# A nanobody against a DUF6922 domain, replacement by replacement

Our starting design was a nanobody of 121 residues, modelled against a largely helical patch on a DUF6922 domain-containing protein from Sporomusaceae.

The target sequence: MAQARLPERMKRLFWDVDFASVNCHLHRDFIVERVLNMGDMEDLAWLWRTFTAAEICQVVRTSRRLTKKTARCWQAFFGLAEEEMACFGRYSTQIDGIY

The starting nanobody: QVQLQESGGGLVQPGGSLRLSCAASGRTLSNYIPSWFRQAPGKEREFVAVAAKNAGYSFYADSVQGRFTVSRDDAKNTVYLQMNSLKPEDTAVYYCAIQHPYKPSPDYVYWGQGTQVTVSS

Every structure here was predicted, and every verdict on binding was computed from those structures, with nothing measured. Numbering runs sequentially along each chain and follows no antibody scheme.

Let's look at how it sat. The nanobody's I33 in CDR1, F47 in the framework and V50 in CDR2 gathered around target W48. Further along CDR2, A52, K53 and Y57 met the target's A76 to F78 stretch, with K53 hydrogen bonding to F77, backbone to backbone, while F59 rested on target M41. From CDR3, Q99 and Y102 formed hydrogen bonds with the target's A53 backbone and E84, respectively.

## V50->W

We began in CDR2, where V50 lay against target W48 and F77. With tryptophan there, the modelled interaction got far weaker, and the nanobody could no longer be placed reliably. Probably the double ring was too large for a space bounded by aromatic side chains.

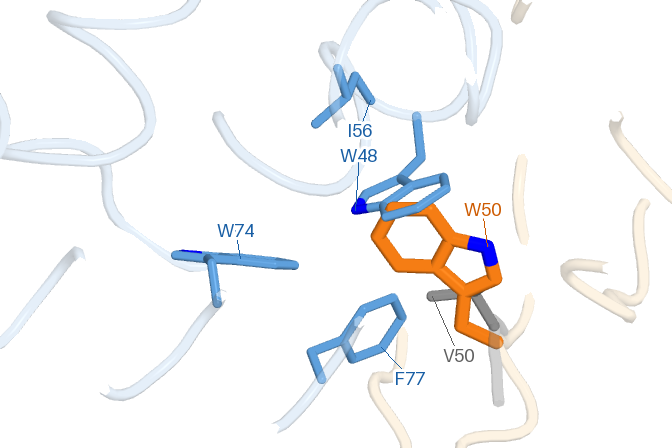
V50->W laid onto the earlier pose near target W48, I56, W74 and F77, with the old side chain gray, the new one orange and target residues blue. These views use one predicted model apiece and draw its polar contacts as dashes; the text goes by what most predictions agree on, which may be fewer bonds.

## Y57->E

The CDR2 tyrosine Y57 rested on target A76 and F77, and this variant made it a glutamate. Predicted binding weakened sharply, leaving no trustworthy pose. A charged carboxylate is presumably a poor substitute for a ring that covers nonpolar surface.

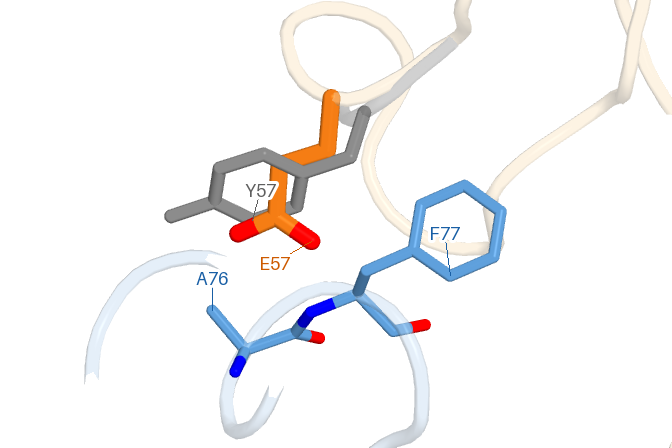
Y57->E laid onto the earlier pose, beside target A76 and F77.

## Q99->N

In CDR3, Q99 touched target T52 and A53 and hydrogen bonded to the A53 backbone. Shortening it to asparagine made the modelled interaction much weaker. No dependable pose emerged, but we can guess that the amide, one carbon shorter, fell short of its partner.

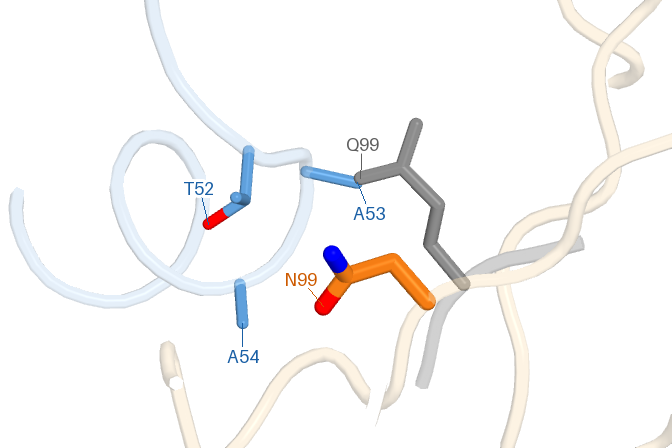
Q99->N with target T52, A53 and A54.

## V50->Y

Here tyrosine took the place of the valine against target W48 and F77. The result was a far weaker modelled interaction, with no convincing placement. Like tryptophan, tyrosine was likely too bulky for the site.

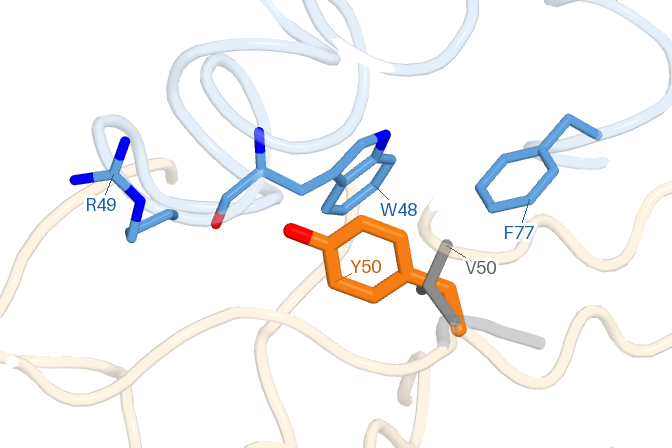
V50->Y laid onto the earlier pose, near target W48, R49 and F77.

## Q99->T

Threonine next replaced the glutamine that bonded to the backbone of target A53. Predicted binding fell a long way, and the pose became uncertain. Both shorter polar residues had now fared poorly, suggesting that this position needed glutamine's reach.

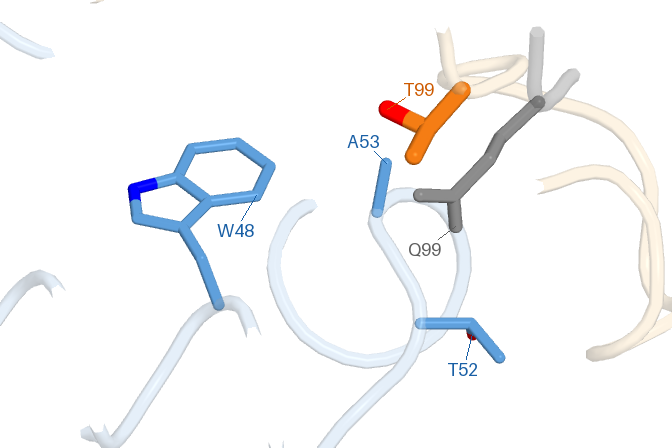
Q99->T with target W48, T52 and A53.

## F59->W

F59, in CDR2, leaned on target M41. When it became tryptophan, the modelled interaction got much weaker and no reliable complex formed. The larger ring may have crowded the neighbouring target helix. The starting design was still the best design so far.

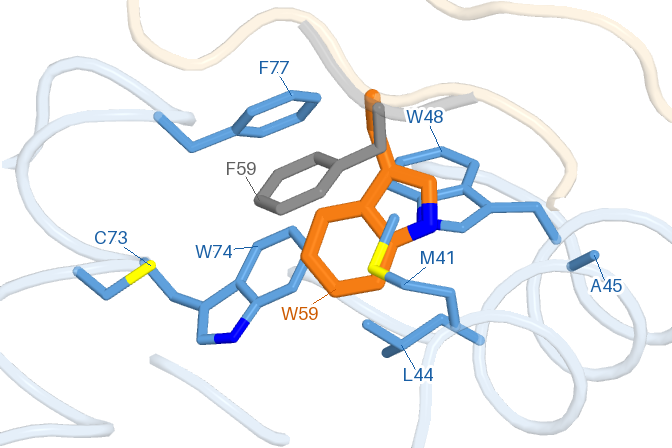
F59->W laid onto the earlier pose, among target M41, L44, A45, W48, C73, W74 and F77.

## N54->T

The nanobody's N54, also in CDR2, only grazed target A76 and F77. With threonine, the modelled interaction got stronger, and this became the best design so far. The new residue sat against target A76 and hydrogen bonded to its backbone. Threonine carries a hydroxyl and a methyl close to the main chain, which seemed to suit a spot offering both a backbone partner and a small nonpolar surface.

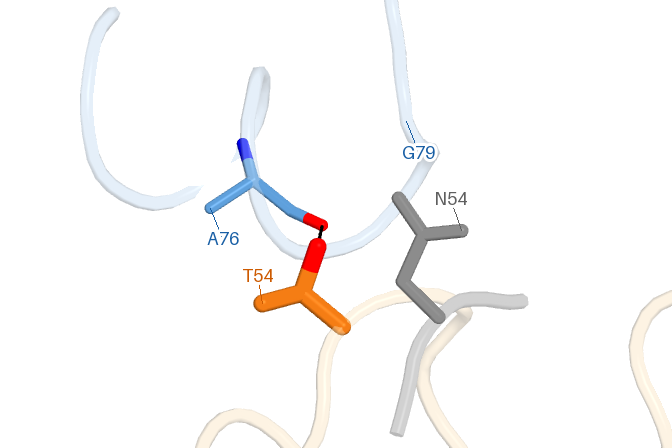
N54->T with target A76 and G79.

## P104->E

With T54 in place, glutamate replaced the CDR3 proline P104, which had made only glancing contact with target A54. Predicted binding strengthened, so E104 was carried forward too. It lay against target A54 and formed a salt bridge with target R28. The likely benefit came from reaching a positive charge with which proline could not pair.

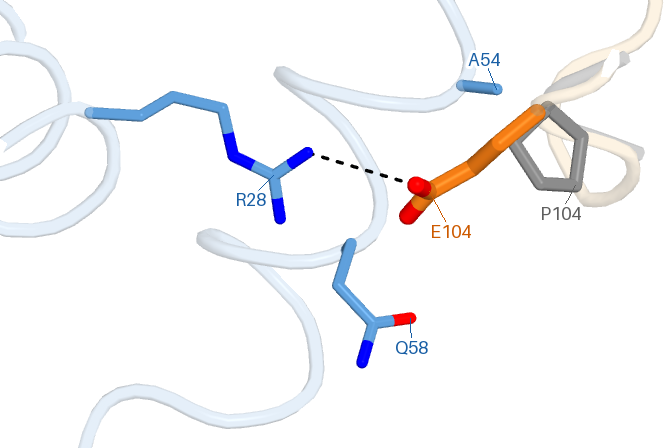
P104->E with target R28, A54 and Q58.

## Y102->F

At this stage Y102, in CDR3, lay along target R61 and hydrogen bonded to target E84. Removing its hydroxyl left the modelled interaction about as strong as in the best design so far, and tyrosine stayed. Phenylalanine lost the hydrogen bond but touched target C57, R61 and L80. Perhaps the extra packing made up the difference, or the bond had contributed little.

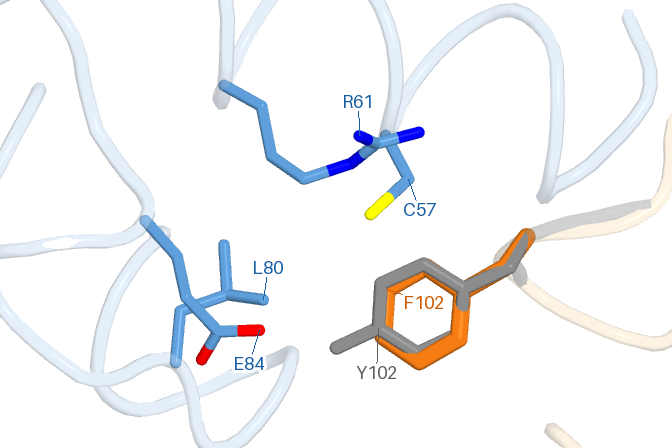
Y102->F with target C57, R61, L80 and E84.

## F59->Y

This variant added a hydroxyl to F59, which by now nestled among target M41, L44, A45 and W48. The modelled interaction became far weaker, with no credible pose. Those neighbours were largely nonpolar, so a hydroxyl may have found neither room nor a partner. Together with the tryptophan result, this suggested a close fit around phenylalanine.

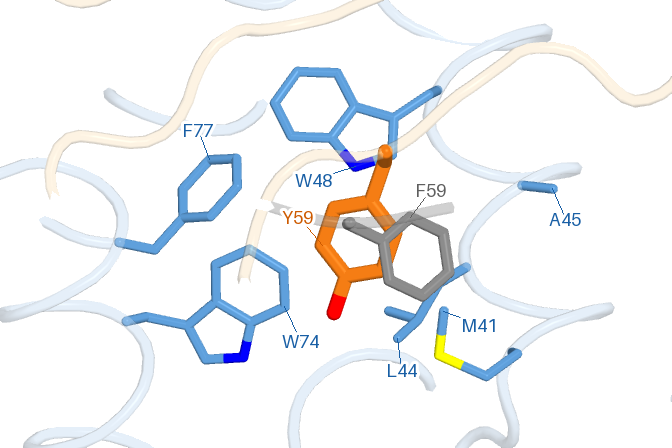
F59->Y with target M41, L44, A45, W48, W74 and F77.

## E104->Y

E104 paired with target R28 and touched target A54. Putting tyrosine there weakened predicted binding greatly, and glutamate was retained. The ring lay against target E55, but the salt bridge was gone. Elsewhere, the nanobody's Q99 gained contact with target T52, while its D62 came close to the like-charged target E42. The lost ion pair was the probable cause, perhaps compounded by that repulsion.

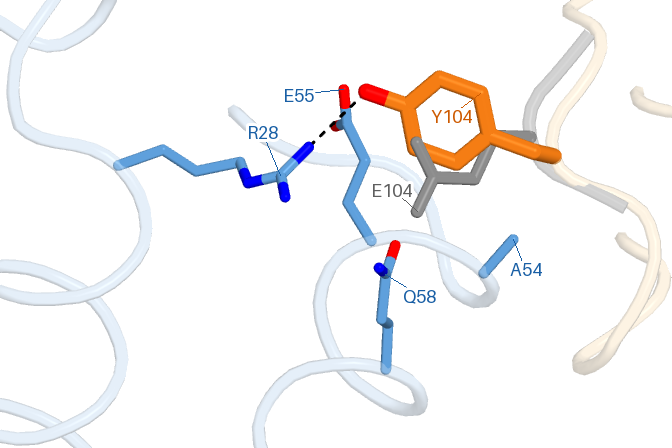
E104->Y with target R28, A54, E55 and Q58.

## I33->A

I33, in CDR1, was in contact with target W48, A53, F77 and F78. Trimming it to alanine gave a much weaker modelled interaction and an unresolved pose. A lone methyl probably left a gap in the middle of this hydrophobic cluster.

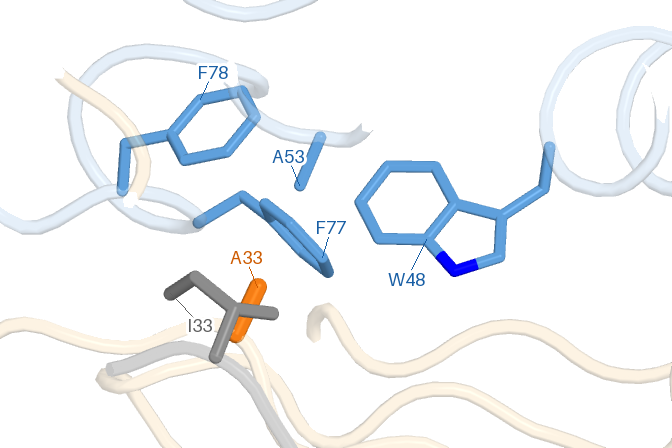
I33->A with target W48, A53, F77 and F78.

## S35->I

Nearby in CDR1, S35 had no consistent contact with the target. Isoleucine made the modelled interaction stronger, giving us a new best design so far. It reached target W48, while the nanobody's Q99 shifted its packing from target A53 to T52. The branched hydrocarbon apparently filled space beside the tryptophan that serine had left open.

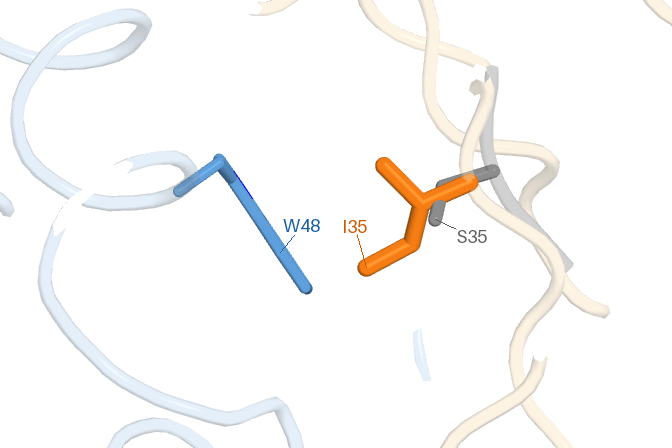
S35->I with target W48.

## A52->G/K53->L/P101->R

Three replacements came together here. In CDR2, A52 touched target F77, and K53 bonded to the F77 backbone while lying against target F78 and G79. In CDR3, P101 rested on target C57 and F78. The modelled interaction got stronger, and all three were carried forward.

G52 only brushed target F77, and L53 kept the backbone bond and the F78 contact. R101 lay against target F78 and hydrogen bonded to the backbones of F78 and G79. The rest of CDR2 adjusted as well: Y57 gained target F77 and lost C73, F59 gained target W74 and F77 and lost A45, and T54 stopped packing against target A76.

Arginine is well suited to donating hydrogen bonds to carbonyls exposed at a helix end, and glycine may have let CDR2 settle closer. No variant separated the three, though, so the credit belonged to the set.

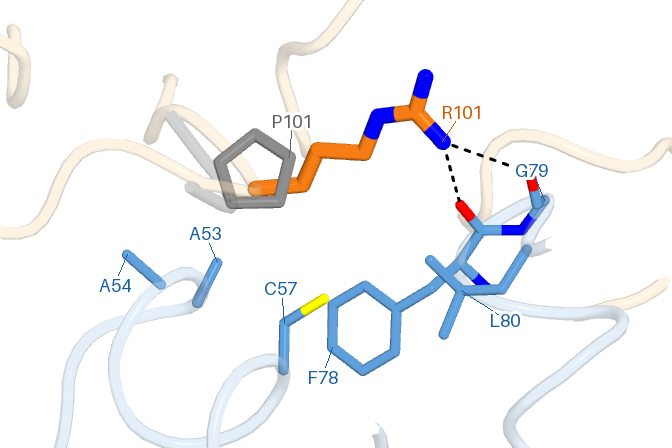
P101->R with target A53, A54, C57, F78, G79 and L80.

## V50->I/G52->R/R101->K

Before these replacements, V50 touched target W48 and F77, G52 skimmed F77, and R101 bonded to the target's F78 and G79 backbones. The combination was predicted to bind far more weakly than the best design so far and was dropped.

I50 kept valine's contacts, R52 lay against target F77, and K101 bonded only to the F78 backbone. The nanobody's I33 lost target W48, and its Y57 lost target A76 and F77. Added bulk in CDR2 may have pushed those surfaces apart, and lysine may have anchored CDR3 less well, but we could not apportion the loss.

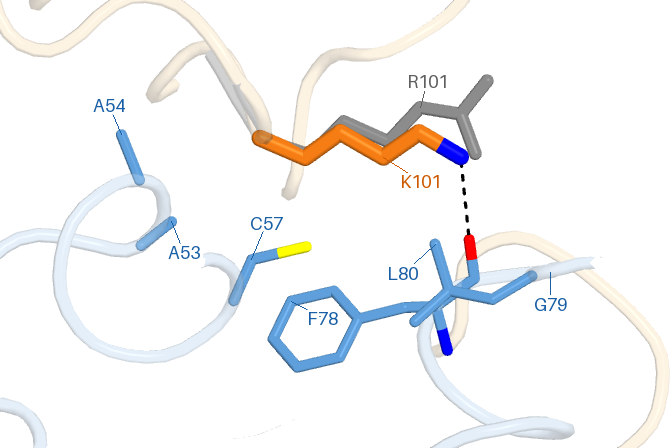
R101->K with target A53, A54, C57, F78, G79 and L80.

## I35->W/R101->F/E104->D

Here I35 started against target W48, and R101 held the target's F78 and G79 backbones. E104 paired with target R28 while touching target A54 and the like-charged E55. With all three replaced, the modelled interaction got far weaker, no reliable pose remained, and none was kept. Tryptophan may have overfilled its space, phenylalanine had no side-chain hydrogen bond donors, and aspartate may have been too short for the salt bridge. Any of these could have contributed.

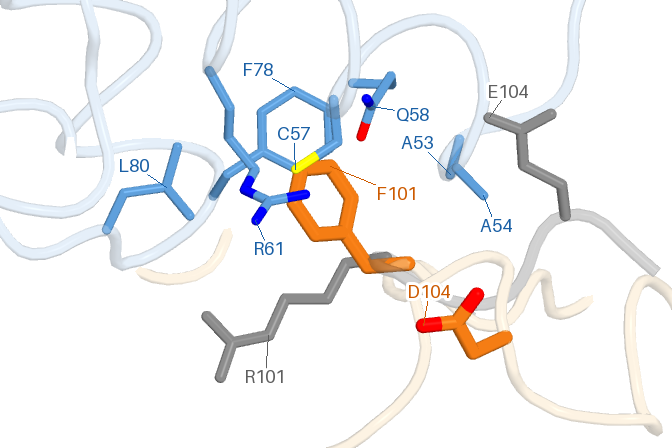
R101->F/E104->D laid onto the earlier pose, near target A53, A54, C57, Q58, R61, F78 and L80.

## The final design

The overall best design carried S35->I/A52->G/K53->L/N54->T/P101->R/P104->E. Its modelled interaction was far stronger than that of the starting design, and its interface was predicted with confidence.

Its sequence: QVQLQESGGGLVQPGGSLRLSCAASGRTLSNYIPIWFRQAPGKEREFVAVAGLTAGYSFYADSVQGRFTVSRDDAKNTVYLQMNSLKPEDTAVYYCAIQHRYKESPDYVYWGQGTQVTVSS

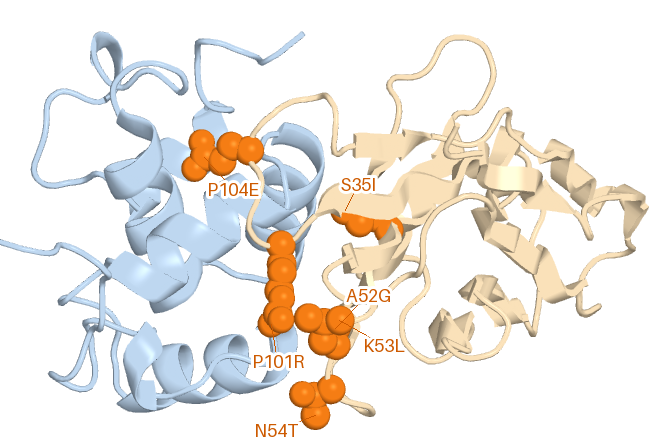
The whole final complex, with the target pale blue, the nanobody pale orange and the side chains that differ from the start as orange spheres.

## What this target wants from a binder

So what did the predictions favor? At the centre, they favored closely fitted hydrophobic side chains around target W48, F77 and F78: isoleucine at nanobody positions 33 and 35 and valine at 50, with F47 alongside. They also favored tyrosine at 57, over target A76 and F77, and phenylalanine at 59, against target M41 and its nonpolar neighbours.

Around that centre, they favored polar groups able to reach a specific partner. Threonine at 54 bonded to the target's A76 backbone, glutamine at 99 to its A53 backbone, and glutamate at 104 paired with its R28. Arginine at 101 held the target's F78 and G79 backbones, though it was favored only together with glycine at 52 and leucine at 53. The nanobody's main chain added bonds from L53 to target F77 and from H100 to target A54. At position 102, either tyrosine or phenylalanine served.

As for what to avoid, the predictions went against large rings at 50, tryptophan or tyrosine at 59, alanine at 33, glutamate at 57, shorter polar residues at 99, and trading the charge at 104 for tyrosine. In these models, the target rewarded filling open space and reaching unused polar partners, but tolerated little change where the fit was already close.